A nanobody against a sunflower heavy metal-associated domain

The nanobody covers a helix and the neighboring beta strand of its target, a heavy metal-associated domain superfamily protein from Helianthus annuus. The helix presents methionine, alanine and lysine side chains, while the strand offers an edge of backbone for hydrogen bonding.

Target sequence: MLQKKIVINIQTNCEKCRTEAMKAAAKALGVNSVEVQGEDKKRMVVIGEGVDAAALTKLVRKKIKNASLEMVQQL

Starting nanobody: QVQLQESGGGLVQAGGSLRLSCAASGHTFSIKLMGWFRQAPGKEREFVGAIDSGDGSTSYADSVKDRFTISRDNAKNTVYLEMNNLKPEDTAVYYCAAVVAPNVSSYSWRFFIYWGQGTQVTVSS

Co-folded model of the target and the binder:
């Protein structure tokens, strides 16, 4: 119903770190899907309902310290 | 496609224990993470805990840490949630969830979250 698109920049060349960050994001409240986009795989796109973008970014930072919130869009 | 079937919910006294089961079927090789969420009346669904399909490592929400244990039986494609020292605030519908990566392309990696139907856990004081 109140779906959001949240984009987090993840600046890492570590494939395992990227996969672990996606798993961490999937654990956040309200997340329906997690995708890593781009040929460089530096954009994590999360779709969900009632997702707290700041809390989500903190979860991702536990795996990728330099992760930063790029965008929040109400869908 | 992945299907999840929960069992083991019920009524239990505070301080008691209960074990939930979640059997996965379908394209289970695509499952990367399995776990549990819960939703109490009038509250948002919250993460409880999960187990990694690859290395078996577990993670838990702070509210259930040291009381709940997740384990798996790979031969049965089944994940368990052992709940100990239950409290009334643990009362909720418990949902099994699976994080699935059904395909990988050279341009994107996507995880989908599949849900079971839920099983009621009620903890009386």
């Amino acid at each position: 119903m109140l779906q959001k698109k949240i984009v987090i920049n993840i600046q890492t060349n570590c494939e395992k770190c990227r996969t672990e960050a996606m798993k961490a994001a999937a654990k956040a409240l309200g997340v329906n899907s997690v995708e890593v986009q781009g040929e460089d795989k530096k954009r994590m796109v999360v779709i969900g309902e009632g997702v707290d973008a700041a809390a989500l970014t903190k979860l991702v930072r536990k795996k990728i310290k330099n992760a930063s919130l790029e965008m929040v869009q109400q869908l | 496609q992945v299907q999840l079937q929960e069992s083991g919910g019920g009524l239990v006294q505070a301080g008691g224990s209960l074990r939930l089961s979640c059997a996965a079927s379908g394209h289970t090789f695509s499952i990367k993470l399995m776990g549990w969420f819960r939703q109490a009346p009038g509250k948002e669904r919250e993460f409880v805990g999960a187990i990694d399909s690859g290395d078996g490592s577990t993670s838990y929400a702070d509210s259930v840490k040291d009381r709940f244990t997740i384990s798996r039986d790979n031969a049965k494609n089944t994940v368990y949630l052992e709940m100990n020292n239950l409290k009334p605030e643990d009362t909720a519908v418990y949902y099994c969830a699976a994080v699935v990566a059904p395909n990988v392309s050279s341009y994107s990696w996507r995880f989908f979250i599949y849900w079971g139907q839920g099983t009621q856990v009620t903890v009386s004081s």

All structures and binding outcomes here are computational predictions, not experimental measurements. Numbering is sequential along each chain, without an antibody scheme.

At the start, the nanobody's CDR3 loop runs along the strand. Its W109 and F111 make backbone hydrogen bonds with target V36 and V34, respectively, and both rest their rings on target M22. Between them, R110 forms a salt bridge with target E35. Along the helix, binder D52 pairs with target K23, and binder L33, F37, F47 and S59 gather around target K27. Each mutant is built on and compared with the working design, the best sequence so far.

L33I/R110H scores below the starting design. Binder L33 originally lies against target K27, and R110 pairs with target E35. Histidine is shorter than arginine and mostly neutral, so a lost salt bridge is a plausible cost. The mutant has no reliable modeled position on the target, however, and the two effects cannot be separated.

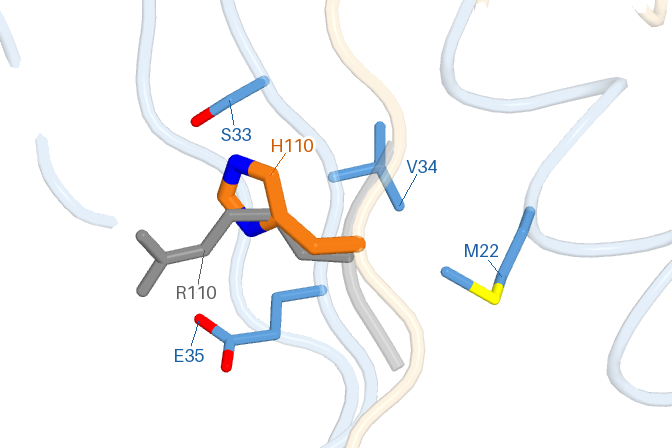
R110H near target M22, S33, V34 and E35, with the old side chain gray, the new one orange and target residues blue. In every panel, a dashed line is a polar contact in that particular model; the description keeps to bonds found in a majority of the models.

For R110W/F112W, the predicted effect is negative. Tryptophan at 110 cannot supply the charge that complements target E35, and the other tryptophan adds bulk where F112 only grazes target N32. No dependable complex emerges, so blaming the lost charge remains an inference.

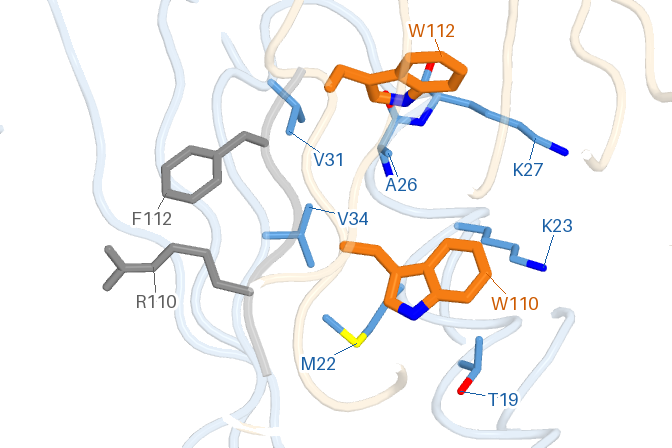
R110W/F112W overlaid on the earlier design's pose, with target M22, K23, A26 and V34.

With K32R, predicted affinity falls. Binder K32 has only marginal contact with target K23, and arginine preserves its positive charge. Even so, the mutant cannot be placed with confidence, a result the contacts do not explain.

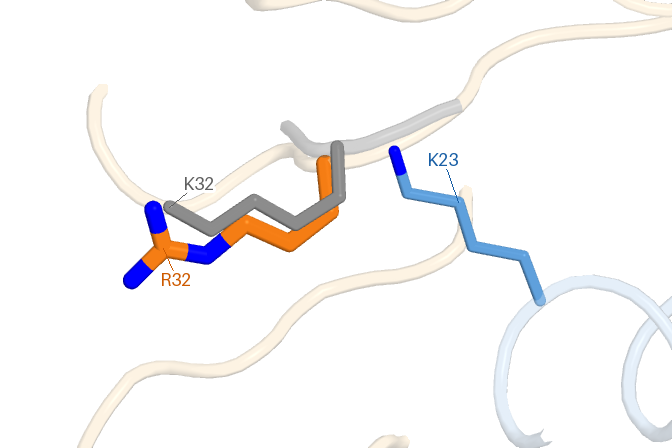
The binder's K32R mutation beside target K23.

W109H/I113G is computed to be unfavorable. Binder W109 covers target E15 and M22, while I113 fits against target A26, V31 and N32. Both replacements remove nonpolar surface, and glycine also makes the backbone more flexible. Either change might loosen CDR3, although the new contacts are unresolved.

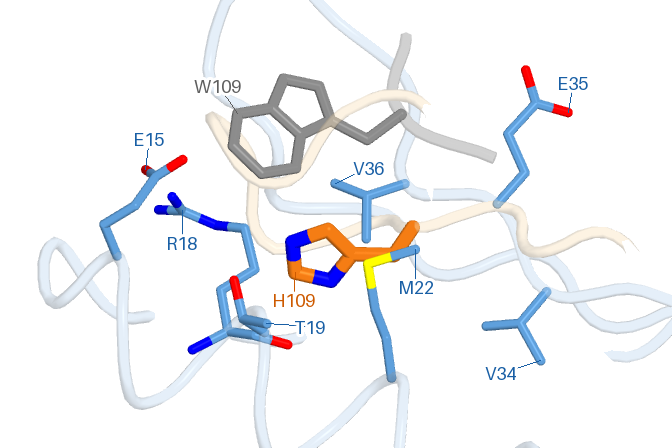
W109H superimposed on the earlier pose, near target E15, M22 and V36.

F111Y/F112A is predicted to destabilize the complex. The ring of binder F111 sits on target M22 and K23, where an added hydroxyl might be buried without a partner. Alanine at 112 removes a ring that only skims target N32. The mutant's placement is uncertain, and neither mutation can be singled out.

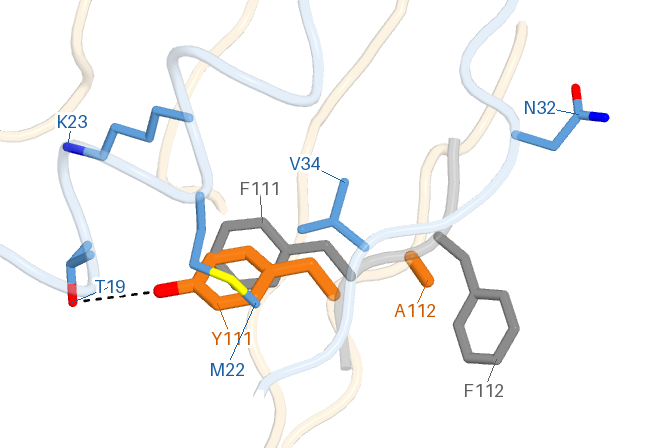
F111Y/F112A with target T19, M22, K23, N32 and V34.

Predicted affinity falls for L33R/W109Y. Arginine puts a positive charge where leucine touches target K27, which could cause repulsion. Tyrosine offers a smaller ring at the site facing target E15 and M22. Without a trustworthy model of this complex, the contribution of each is unclear.

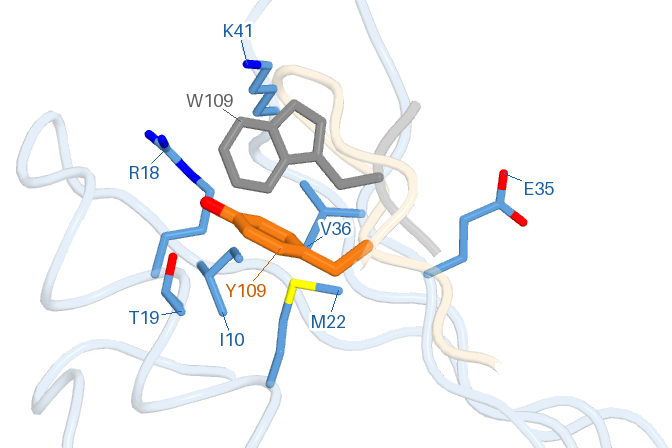
W109Y laid over the earlier pose, among target R18, T19, M22, V36 and K41.

Y107M/F111T/F112Y scores below the working design, which is still the starting sequence. The mutations remove the rings that binder Y107 sets against target E39 and F111 sets against target M22 and K23, and add a hydroxyl at 112. Threonine may be too small to cover the helix, but no clear binding geometry is available to check this.

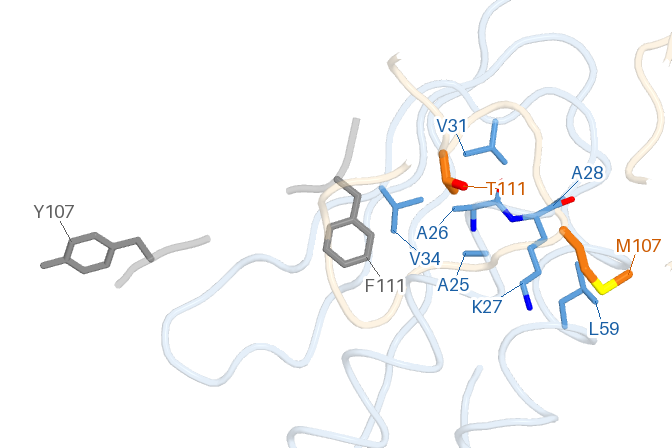
F111T and Y107M overlaid on the earlier pose, with target A26, K27, V31 and V34.

Y107F/W109Y scores above the starting sequence and becomes the working design. Binder Y109 keeps the packing against target M22 and the backbone hydrogen bond to V36, while giving up tryptophan's contact with target E15. Binder F107 only brushes target V36, Q37 and G38, where tyrosine leaned on E39. A smaller aromatic ring appears sufficient at 109, but these contacts do not explain the gain or show which mutation provides it.

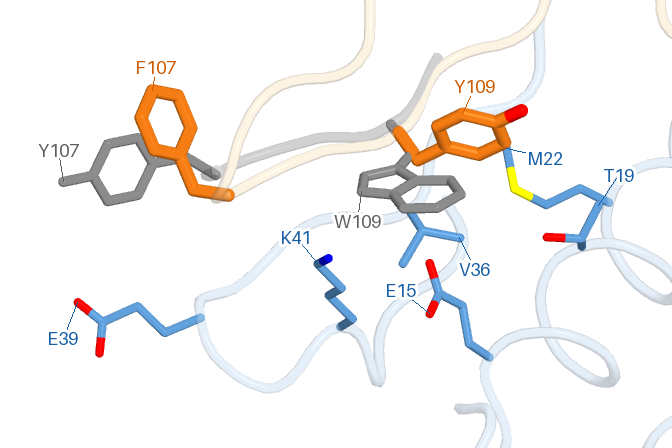
Y107F/W109Y with target E15, M22, V36, E39 and K41.

S106G/F111S/I113L has a strongly negative predicted effect. In the working design, S106 just reaches target K41, F111 covers target M22 and K23, and I113 contacts target V31 and N32, with a backbone hydrogen bond to the latter. Exchanging the ring at 111 for a small polar group is a likely cost, though the mutant has no settled pose and the other mutations may contribute.

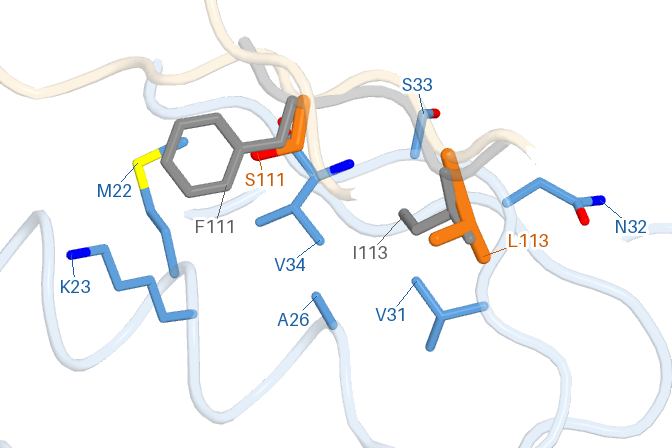
F111S and I113L placed on the earlier pose, near target M22, K23, V31 and N32.

With Y109Q/F111T, predicted affinity falls sharply. Both aromatic side chains on target M22 give way to polar ones, and the model finds no convincing arrangement. The backbone could in principle still pair with target V36 and V34, which suggests that this pairing needs support from side-chain packing.

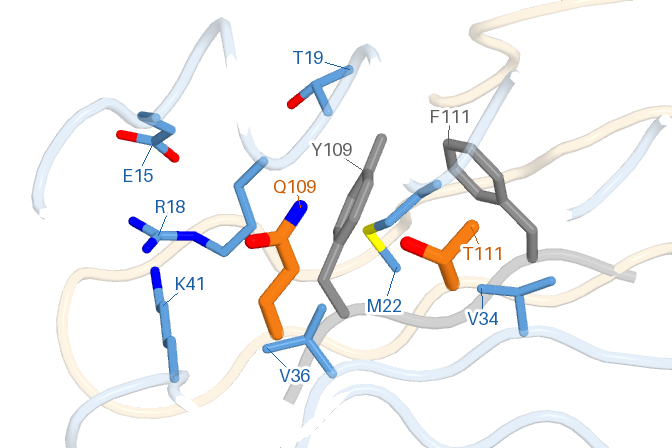
Y109Q/F111T with target T19, M22, V34 and V36.

D52N/S106N/Y109V is computed to be highly unfavorable. Asparagine at 52 removes a like charge near target E20, but also the charge that pairs with target K23. Valine at 109 has less reach toward target M22, and the mutation at 106 alters a faint contact with target K41. Lost charge pairing and packing could both matter, although the mutant's contacts cannot be assigned.

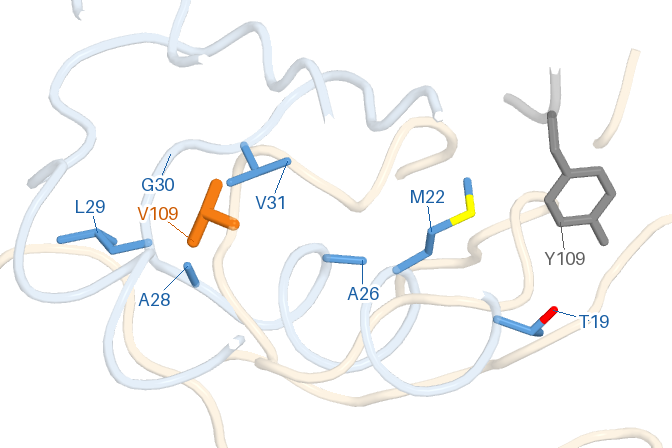
Y109V superimposed on the earlier pose, with target T19, M22, A26 and V31.

K32I/F111W/F112Q scores about level with the working design and is not carried forward. Binder W111 retains phenylalanine's contacts and extends to target T19. Binder Q112 trades packing on target S33 for a hydrogen bond to the backbone of target N32. Binder I32 loses lysine's light touch on target K23, and binder D52 is no longer close to target E20. Several of these changes look useful, yet together they bring no clear gain.

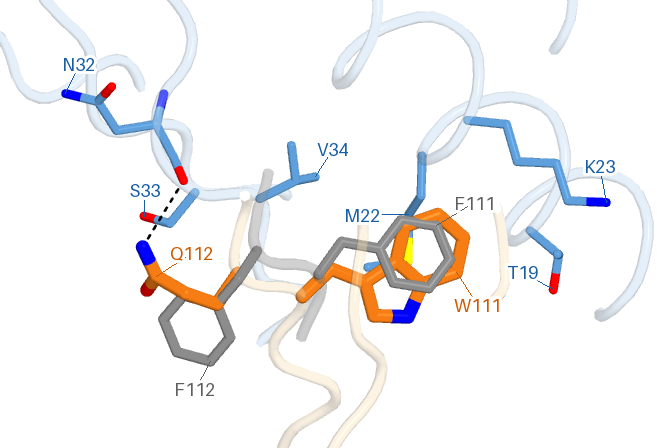
F111W and F112Q with target T19, M22, K23, N32 and S33.

P102I/F111W/F112Q scores far above the working design, and all three mutations are kept. Again W111 spreads its larger ring across target T19, M22 and K23, Q112 bonds to the backbone of target N32, and binder D52 is clear of target E20. In addition, binder S108 now rests against target Q37, and R110 against target S33.

Neither proline nor isoleucine at 102 has a lasting contact with the target. This mutant differs from the preceding one only in having I102 and retaining binder K32. Replacing proline may let CDR3 settle along the strand, or K32I may have masked a benefit of the shared mutations, or both.

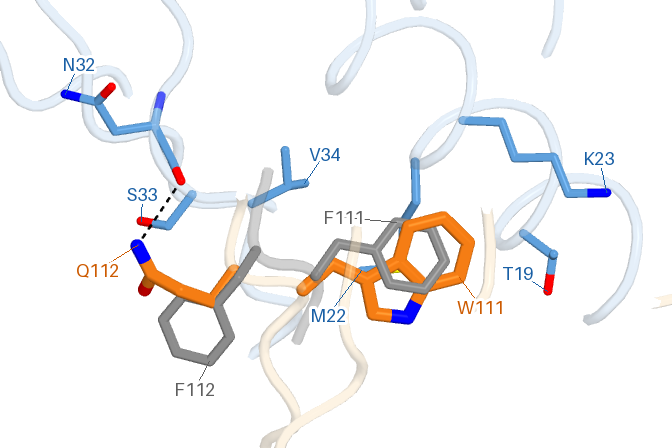
F111W and F112Q in the P102I mutant, beside target T19, M22, K23, N32 and S33.

L33E/W111V is predicted to destabilize the complex severely. Binder L33 now contacts target K23, so glutamate might seem a suitable partner. Valine, however, is unlikely to span target T19, M22 and K23 as tryptophan does. The mutant's placement is indeterminate, but the outcome matches those of the other combinations with a small residue at 111.

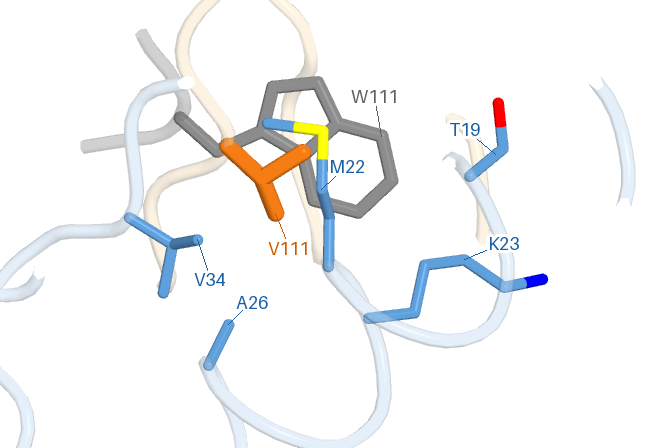
W111V facing target T19, M22, K23, A26 and V34.

A50S/S106G leaves predicted affinity essentially unchanged, and the working design stays as it is. Serine at 50 grazes target K27 much as alanine does. Glycine at 106 drops a marginal contact with target K41, and binder F107 loses a backbone hydrogen bond to target G38. This edge of the interface seems to tolerate small changes.

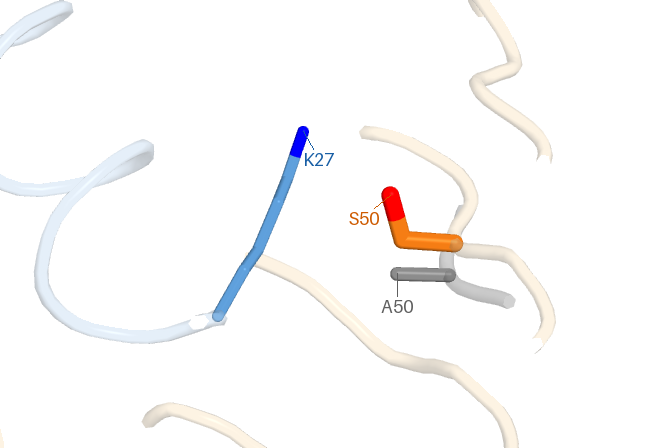
A50S next to target K27.

With I113H, predicted affinity rises, and the mutation joins the working design. Histidine preserves isoleucine's packing on target A26, V31 and N32 and its backbone pairing with N32. It adds hydrogen bonds to the backbone of target A26 and N32, while binder W115 gains a hydrogen bond to target N32. The likely advantage is a ring that fills the same space and also satisfies nearby polar backbone groups.

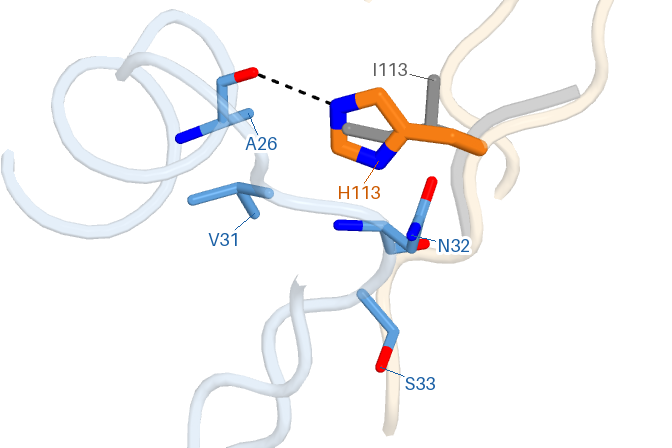
I113H among target A26, V31, N32 and S33.

Y109G is computed to be unfavorable. Glycine keeps the backbone hydrogen bond to target V36 but loses tyrosine's packing against target M22, V36 and K41. The salt bridge between binder R110 and target E35 also disappears. This single mutation shows that the side chain matters in the model, probably both by covering the target and by steadying its neighbor.

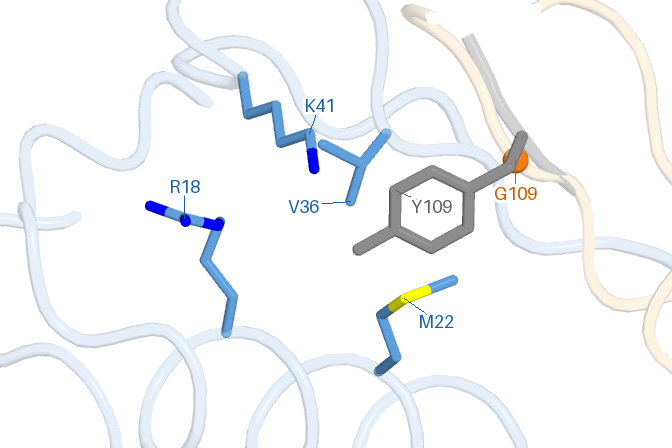
Y109G with target R18, M22, V36 and K41.

The best design overall carries P102I/Y107F/W109Y/F111W/F112Q/I113H. It scores far above the starting nanobody, and its interface is predicted with confidence.

Final sequence: QVQLQESGGGLVQAGGSLRLSCAASGHTFSIKLMGWFRQAPGKEREFVGAIDSGDGSTSYADSVKDRFTISRDNAKNTVYLEMNNLKPEDTAVYYCAAVVAINVSSFSYRWQHYWGQGTQVTVSS

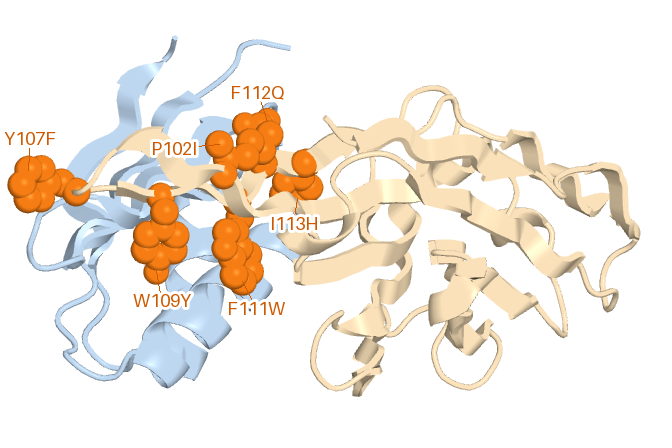
The whole final complex, with the target pale blue, the binder pale orange and side chains that differ from the start as orange spheres.

The predictions favor a CDR3 that pairs with the target's exposed strand, with binder positions 107, 109, 111 and 113 bonding backbone to backbone with target G38, V36, V34 and N32. Aromatic side chains suit the center: tyrosine at 109 on target M22, V36 and K41, and tryptophan at 111 across target T19, M22 and K23. Arginine at 110 complements target E35. Near target N32, the favored side chains can hydrogen bond to backbone, as glutamine at 112 and histidine at 113 do. Only the histidine's benefit is isolated; the other retained mutations, including isoleucine at 102 outside the interface, are supported as combinations.

Along the helix, the favored design keeps binder L33 and D52 against target K23, and binder F47 and S59 against target K27. The predictions argue against small or nonaromatic residues at 109 and 111, loss of the charge at 110 or 52, a charged residue at 33, and arginine at binder position 32. Apart from Y109G and K32R, these cautions rest on mutants with several changes at once.